The target is the acid stress-induced BolA-like protein IbaG/YrbA from Pleionea mediterranea, or possibly one domain of it.

Target sequence: MAPEEIKQILEQAFDGADVAADGDGSHFKVRLVSETFDGLRPVKKQQMVYQVLNDHIKSGAIHALSIETYTPQEWEKASKLQLG

The binder is an antibody Fv with a heavy chain (HC) and a light chain (LC).

Starting design: VH: EVQLQESGPSLVKPSQTLSLTCSVTGDSITSREWSWIRKFPGNKLEYMGYIRKKGEAFYHPSLKSRISITRDTSKNQHYLQLSSVTTEDTATYYCANREQKYWGEGTLVTVSA VL: DIVLTQSPATLSVTPGDSVSLSCRASQSVGMFLHWYQQKSHESPRLLIKYEDVLESGIPSRFSGSGSGTDFTLSINSVETEDFGMYFCQQRKTKLLTFGGGTKLEIK

Here is the predicted structure of the unmutated complex.
């Protein structure tokens, strides 16, 4: 399974979200930036992403998944620390 | 705090274009995505569509030939236009953010000859 | 299109009763199910987001639960201010849809 396929699935489920995906075909890392995550605790945000990808995890197409979720405000702050 | 207020005519004749304005305060219109919802007599709610931060819109398929959602960032407003209206378009029209957390007060639009 | 069916259409209760309102989806919506309250002459008010997350400022007597196609809004010990319409909304797809509503009224 390619990272671009994961990105497209997440973009469909989280319409308007900024999605990045990377991986080696079985282990993947995703970052989602969306207003959807406003006011949600970290576990809930991860559950939402897992549920969207659940069929692919159960099938073994995704063996390991690392998830980062941000609101746009959180990402603006986090991206400055990482990029600058 | 984000606040929204609908404005526009309360009466529109059949075949004309319904035009509504949503004025936004407490946030920049470009920092969020904005939607329109209408409530028909009988309490049926219908999602009409939204406008993305980049300015492109998504529309309910049943409305896509008649609907336009646009914005004017200098006035901090977004707009609904619905052409070729019939009496079936009589409803209370609400603007909201895309997540439907912040809602305007709603404006009743009656389509009648 | 994902159809949401709410039942009952009307629920008559005495203040202090505990109640459950049902919303069924025509296909799984995962946890992408919100609940709204609308009182007469008011705009809809978000109560519960994403199945079970209580919106800030909403009393803790409200709670949500579900299973992807079957969802419940529970009100523990109904207060007089709770009477009005309740709508569920799915957000799994871009074409957002609402249920037909349940009217909660005083018995």
């Amino acid at each position: 399974m390619a990272p671009e396929e994961i990105k497209q699935i997440l973009e469909q489920a989280f319409d308007g979200a900024d999605v990045a995906a990377d991986g080696d075909g079985s282990h993947f890392k995703v970052r989602l930036v969306s207003e959807t995550f406003d006011g949600l605790r970290p576990v809930k945000k991860q559950q939402m992403v897992y549920q969207v990808l659940n069929d692919h995890i159960k099938s073994g197409a995704i063996h390991a998944l690392s998830i980062e979720t941000y609101t746009p405000q959180e990402w603006e702050k986090a991206s400055k620390l990482q990029l600058g | 705090e984000v606040q929204l207020q609908e404005s526009g005519p309360s009466l529109v004749k059949p075949s004309q274009t319904l035009s509504l304005t949503c004025s936004v305060t407490g946030d920049s219109i470009t920092s969020r995505e904005w939607s329109w919802i209408r409530k028909f007599p009988g309490n049926k709610l219908e999602y009409m569509g939204y406008i993305r931060k980049k300015g492109e819109a998504f529309y309910h398929p049943s409305l896509k030939s008649r609907i336009s959602i646009t914005r004017d960032t200098s006035k901090n407003q977004h707009y609904l236009q619905l052409s070729s209206v019939t009496t079936e378009d009589t409803a209370t029209y609400y603007c909201a953010n895309r997540e439907q957390k912040y809602w305007g007060e709603g404006t009743l639009v009656t389509v009648s000859a | 299109d994902i159809v949401l069916t709410q039942s009952p259409a009307t629920l008559s209760v005495t203040p202090g009763d505990s109640v459950s309102l049902s919303c069924r989806a025509s296909q799984s919506v995962g946890m992408f199910l919100h609940w709204y309250q609308q009182k007469s002459h008011e705009s809809p008010r978000l109560l519960i987001k994403y199945e079970d997350v209580l919106e800030s400022g909403i009393p803790s007597r409200f709670s949500g639960s579900g299973s992807g196609t079957d969802f419940t809004l529970s009100i523990n010990s109904v207060e007089t201010e709770d009477f009005g319409m309740y709508f569920c909304q799915q957000r799994k797809t871009k074409l957002l849809t609402f249920g037909g509503g349940t009217k909660l009224e005083i018995k």

The site spans helices and loops. It offers acidic side chains at D15, E35 and D38, a positive charge at K44, and nonpolar surface at F14, L40, M48 and V52. Residues without an HC or LC label belong to the target, and numbering runs sequentially along each chain instead of following an antibody scheme.

All structures and binding outcomes here are computed, not measured. Each step alters the running best, initially the starting design, and is compared with it.

What do HC E99I and LC V53F do in step 1? HC E99, in CDR-H3, rests against the like-charged E35, while LC V53, in CDR-L2, touches L40 and K44.

Result: Predicted affinity falls, and the starting design stays. The variant has no reliable bound arrangement, so its contacts are unknown. Phenylalanine may be too bulky for the valine's place, or isoleucine may suit its polar surroundings poorly.

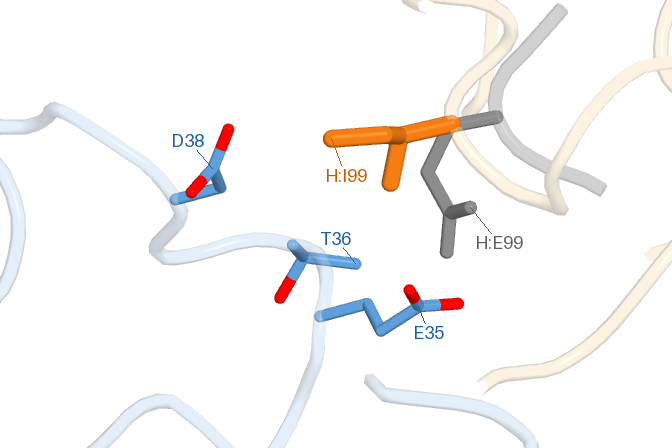
HC E99I near target E35, T36 and D38, with the old side chain in gray, the new one in orange and target residues in blue. Each close-up shows one of several predicted models, with close polar atoms joined by dashes; only those that persist from model to model count as bonds in the text.

How does step 2 fare with HC R32V and LC Y50T? HC R32, in CDR-H1, only grazes E35. LC Y50, in CDR-L2, lies against T36, L40 and M48, and its backbone hydrogen-bonds to K44.

Result: The modelled interaction gets weaker, and the pair is dropped. The binder cannot be placed with confidence. Threonine probably covers less of the patch than the ring does, though losing a positive charge near E35 could also matter.

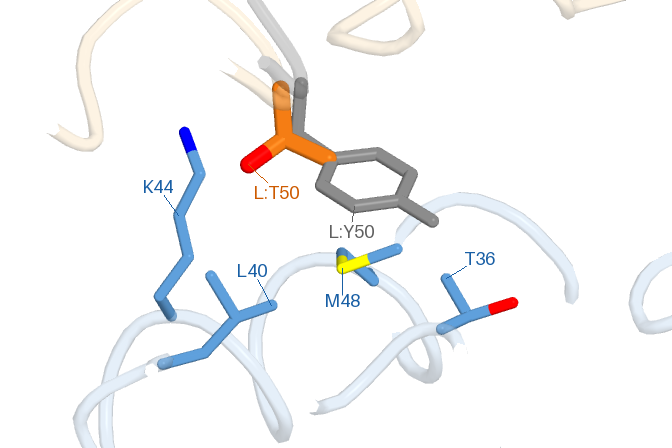
LC Y50T with target T36, L40, K44 and M48.

What happens when step 3 combines LC Y50A with LC E51N? The tyrosine spans T36, L40 and M48, while its neighbour LC E51 makes marginal contact with K44.

Result: The pair is predicted to diminish binding and is not kept. No dependable model of the complex emerges. Alanine would leave the patch largely uncovered, and asparagine removes a negative charge near K44, so either could contribute.

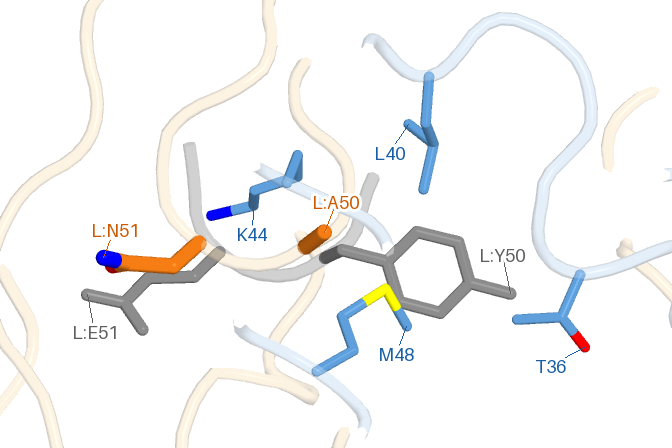
LC Y50A and LC E51N with target T36, L40, K44 and M48.

What comes of HC R52Y and LC Y50K in step 4? HC R52, in CDR-H2, forms a salt bridge with D15, and LC Y50 covers the patch around L40 and M48.

Result: Predicted affinity falls sharply, leaving the running best unchanged. The binding geometry is uncertain, but the pair plausibly disturbs both areas at once: tyrosine cannot balance the charge of D15, and lysine brings a positive charge toward nonpolar surface and K44.

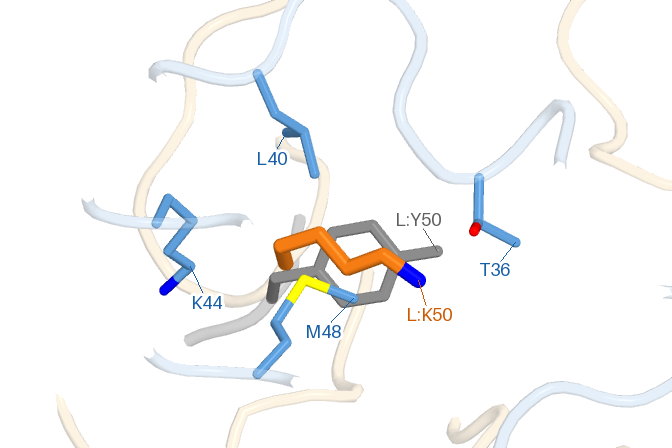
LC Y50K with target T36, L40, K44 and M48.

Step 5 makes HC R52S alone, replacing the arginine that pairs with D15. What is the effect?

Result: The predicted effect is negative, and the arginine stays. Again the binder has no trustworthy placement. Serine is short and neutral, so the likely cost is the salt bridge, which suggests that this position needs reach and positive charge.

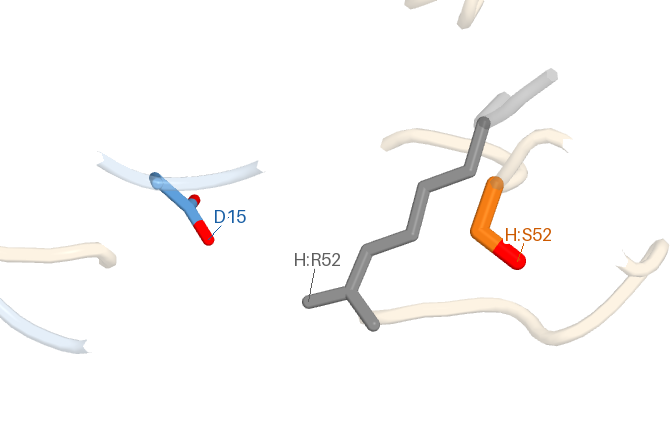
HC R52S with target D15.

What if step 6 introduces HC S31R and LC K49R? HC S31, in CDR-H1, brushes E35. The framework residue LC K49 hydrogen-bonds to the backbone of D38 and leans on L40.

Result: This combination is expected to reduce affinity and is set aside. With no convincing bound structure, the cause is open. LC K49R preserves charge, but its broader tip may fit poorly, or the added bulk at HC position 31 may crowd the interface.

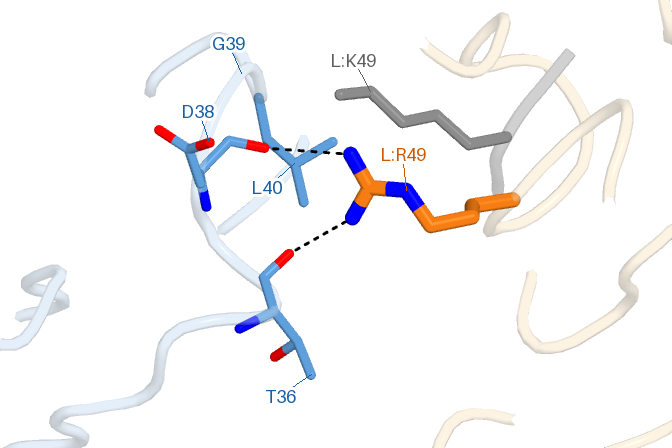
LC K49R with target T36, D38, G39 and L40.

How do HC E33Q and HC E99Q affect the design in step 7? HC E33, in CDR-H1, lightly touches G16, and HC E99 sits against E35.

Result: The modelled interaction gets stronger, and both substitutions enter the running best. HC Q33 hydrogen-bonds to the backbone of D15, while HC Q99 stays against E35 and gains a hydrogen bond to T36. HC R98 gives up its packing and backbone hydrogen bond with D15, and LC K94 also stops packing there. Glutamine keeps the size and polarity of glutamate without the charge, which probably eases repulsion from this acidic surface. The two contributions cannot be separated.

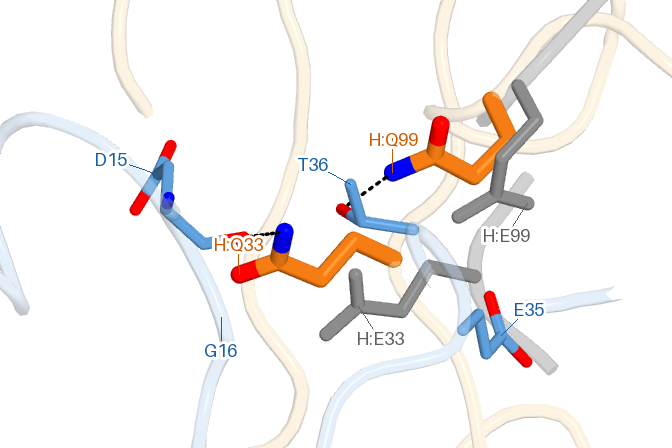
HC E99Q and HC E33Q with target D15, G16, E35 and T36.

Step 8 tries HC K53R in CDR-H2, where the lysine makes only glancing contact with G16. Does it matter?

Result: Predicted affinity rises, so the substitution is carried forward. The arginine still only skims G16, while LC K94 regains its packing on D15. These contacts do little to explain the gain.

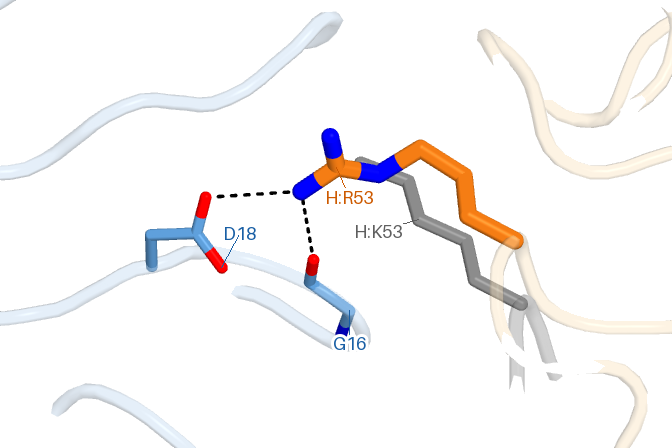
HC K53R with target G16 and D18.

What does LC Y50H do in step 9? The tyrosine contacts T36, L40 and M48, with a backbone hydrogen bond to K44.

Result: Predicted affinity is essentially unchanged, and the running best keeps tyrosine. Histidine preserves these contacts and adds a hydrogen bond to the backbone of T36. Elsewhere, HC R52 meets G16 and HC R53 meets P72. A flat ring seems to be what this patch needs, and the extra contacts bring no clear advantage.

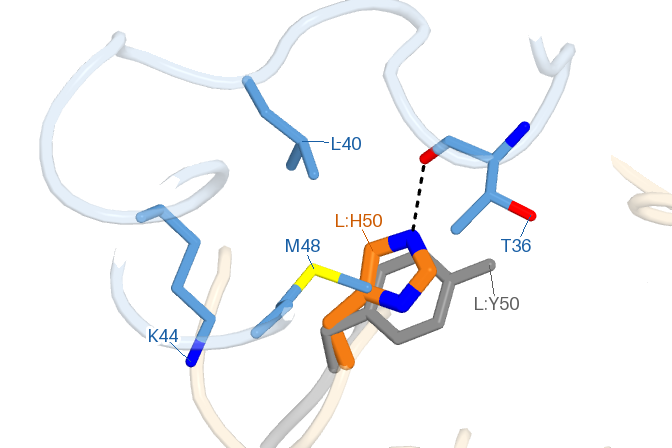
LC Y50H with target T36, L40, K44 and M48.

How does LC M31L fare in step 10? This CDR-L1 methionine lies along Q47, M48 and Q51, and its backbone hydrogen-bonds to Q51.

Result: The substitution is predicted to diminish binding and is discarded. Leucine touches the same residues but loses the hydrogen bond, although HC R52 and HC R53 pick up contacts with G16 and P72. The flexible, unbranched methionine may settle against this helix more easily than a branched side chain.

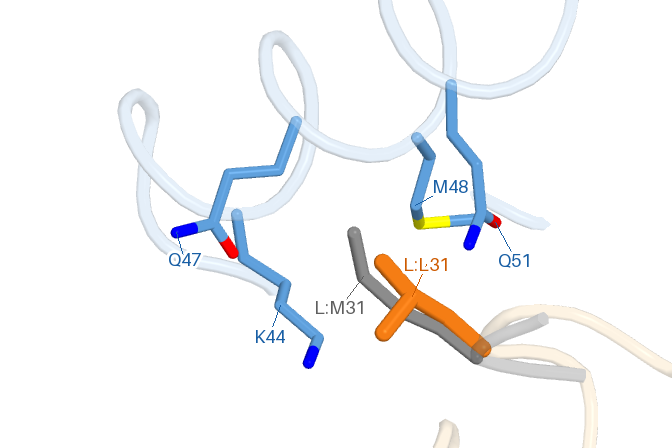
LC M31L with target K44, Q47, M48 and Q51.

What follows from LC V29I and LC G30I in step 11? Both lie in CDR-L1, where LC V29 has no consistent target contact and LC G30 just reaches Q51.

Result: The predicted effect is positive, and both join the running best. LC I30 packs against Q51 and V52, while LC I29 stays off the target. LC F32 gains A13 and HC R53 gains P72. In exchange, LC M31 loses its Q47 contact and its hydrogen bond to Q51, and HC R32 loses a salt bridge with E35. Added nonpolar coverage at LC position 30 is a plausible reason, though neither substitution is tested alone.

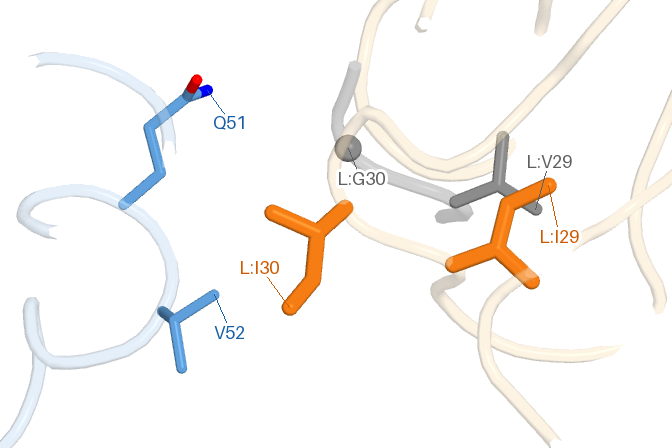
LC G30I and LC V29I with target Q51 and V52.

Step 12 makes LC R91S in CDR-L3, where the arginine has no lasting contact with the target. How does the design respond?

Result: The substitution is expected to enhance affinity and is retained. Serine does not engage the target either, but LC M31 now packs on Q51. Any benefit is probably indirect, perhaps because a smaller residue gives neighbouring loops room to settle.

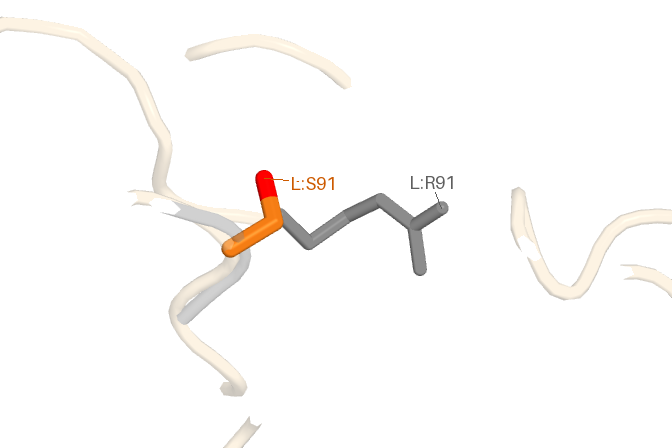
LC R91S, with no target residue near enough to draw.

What about LC L96K in step 13? This CDR-L3 leucine also lacks a stable target contact.

Result: The modelled interaction holds about steady, so leucine remains. The lysine finds no partner on the target. LC K94 gains a salt bridge with D15, but without an evident overall benefit.

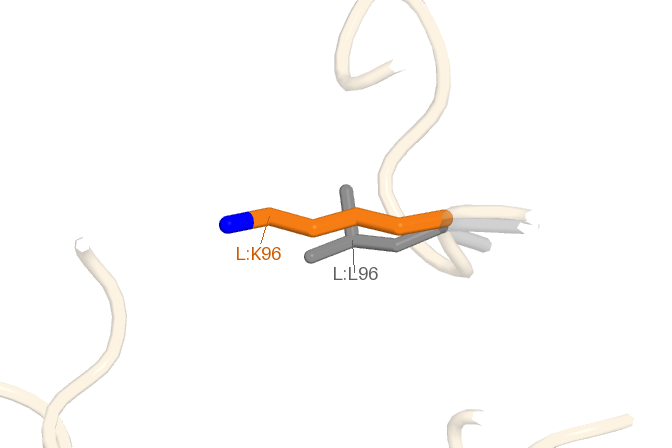
LC L96K, with no target residue in close range.

What does step 14 bring with HC A57T? The alanine belongs to CDR-H2 and makes no regular contact with the target.

Result: Predicted affinity stays about level, and the substitution is not adopted. Threonine likewise remains off the interface, which may be why it is tolerated. HC R32 recovers its salt bridge with E35, to little apparent effect.

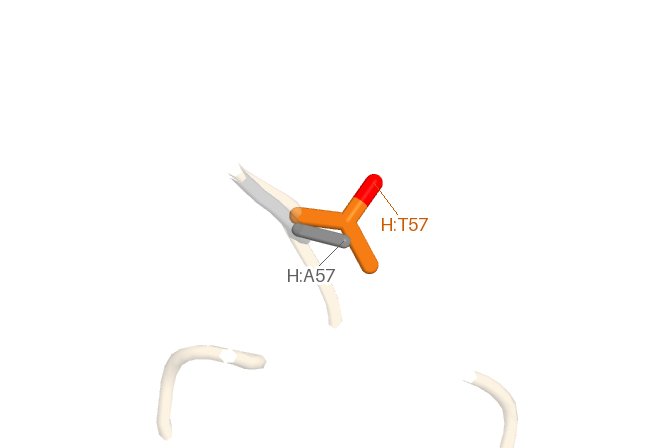
HC A57T, with no target residue close enough to show.

How do HC E56D and HC Q100L play out in step 15? They sit in CDR-H2 and CDR-H3 respectively, and neither original residue steadily touches the target.

Result: The modelled interaction gets weaker, and neither is kept. The new residues also stay clear of the target. HC K101 gains a salt bridge with D38, but HC R52 loses its bridge with D15, HC Y50 stops packing on D15, and HC R53 leaves P72. One or both substitutions may shift CDR-H2 and loosen its hold.

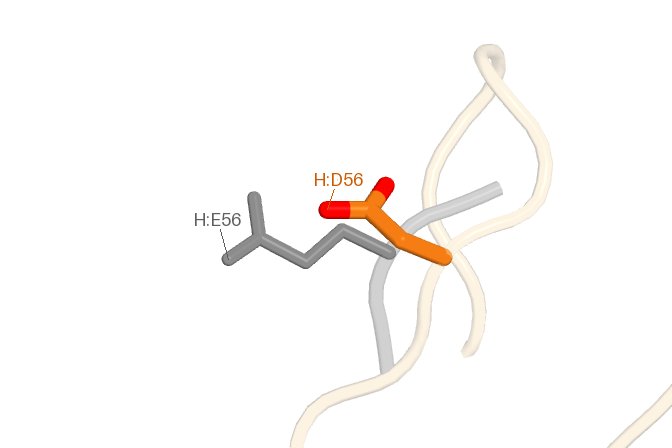
HC E56D, with no target residue near enough to appear.

What happens with LC Y50E in step 16? The tyrosine rests on T36, L40 and M48, and its backbone bonds to K44.

Result: Predicted affinity falls, and tyrosine stays. Glutamate keeps the backbone hydrogen bond and the M48 contact but loses T36 and L40, and it forms no salt bridge with K44. Together with the histidine result, this suggests that coverage by a ring matters more here than a complementary charge.

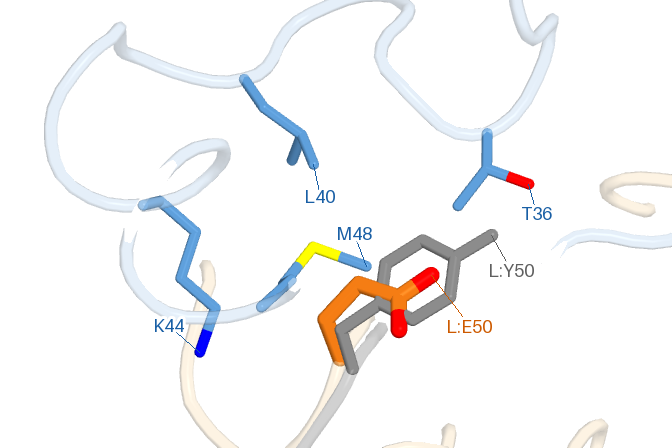
LC Y50E with target T36, L40, K44 and M48.

Step 17 shortens a side chain with HC Q33N. In the running best, this glutamine hydrogen-bonds to E35 through its backbone. What is the outcome?

Result: The change is expected to reduce affinity, so glutamine remains. Asparagine preserves the backbone bond, but HC R53 loses contact with P72. The longer side chain may help position the adjacent loop, although the local contacts do not show how.

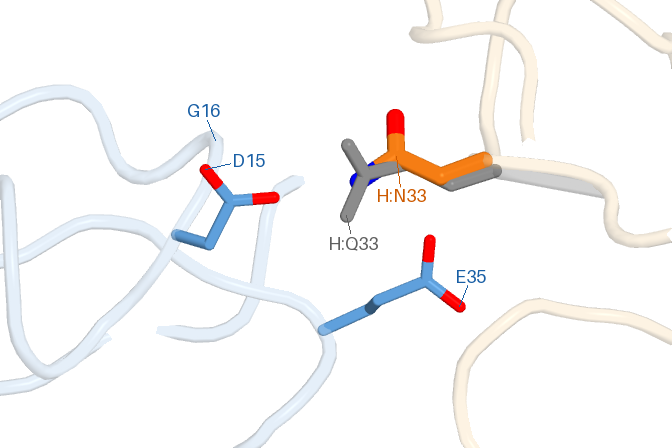
HC Q33N with target D15, G16 and E35.

What do HC R98G and LC Y50H do together in step 18? HC R98, in CDR-H3, forms a salt bridge with D15, while LC Y50 covers T36, L40 and M48.

Result: The predicted effect is negative, and the running best stands. Glycine makes no steady target contact. Histidine touches L40 and M48 and keeps the K44 bond, but meets T36 through a hydrogen bond to its backbone instead of packing. LC M31 also loses Q51. Since LC Y50H alone is about neutral on an earlier design in step 9, removing the arginine is the likelier cause.

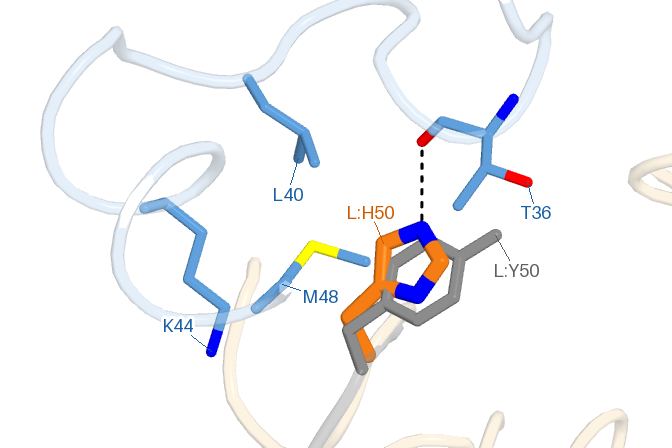
LC Y50H with target T36, L40, K44 and M48.

The overall best is the design from step 12, carrying HC E33Q, HC K53R, HC E99Q, LC V29I, LC G30I and LC R91S. Its predicted affinity is far higher than that of the starting design, and its interface is modelled with confidence.

Final design: VH: EVQLQESGPSLVKPSQTLSLTCSVTGDSITSRQWSWIRKFPGNKLEYMGYIRRKGEAFYHPSLKSRISITRDTSKNQHYLQLSSVTTEDTATYYCANRQQKYWGEGTLVTVSA VL: DIVLTQSPATLSVTPGDSVSLSCRASQSIIMFLHWYQQKSHESPRLLIKYEDVLESGIPSRFSGSGSGTDFTLSINSVETEDFGMYFCQQSKTKLLTFGGGTKLEIK

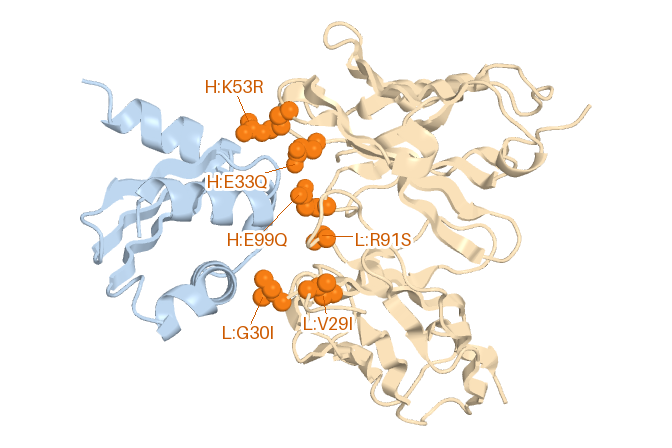
The whole final complex, with the target in pale blue, the binder in pale orange and side chains that differ from the start as orange spheres.

What does this target want from a binder? Around D15, the predictions favor long, positive side chains at HC R52 and HC R98, accompanied by hydrogen bonding from HC Y50 and packing from LC K94. Near E35, they favor neutral glutamines at HC positions 33 and 99 over the pair of glutamates. Arginine is preferred to lysine at HC position 53, beside P72.

On the nonpolar surface, the predictions favor a ring at LC position 50, either tyrosine or histidine, over T36, L40 and M48. LC I30, the flexible LC M31 and the aromatic LC F32 extend that coverage across A13, F14, M48, Q51 and V52. LC K49 bonds to the backbone of D38, LC D52 pairs with K44, and LC V53 rests on L40 and K44. Away from direct contact, serine is favored over arginine at LC position 91.

The predictions argue against removing the arginines that pair with D15, giving up the ring at LC position 50, putting leucine at LC position 31 or shortening HC Q33. They also call for care with loop residues that never touch the target, since changing them can disturb contacts elsewhere.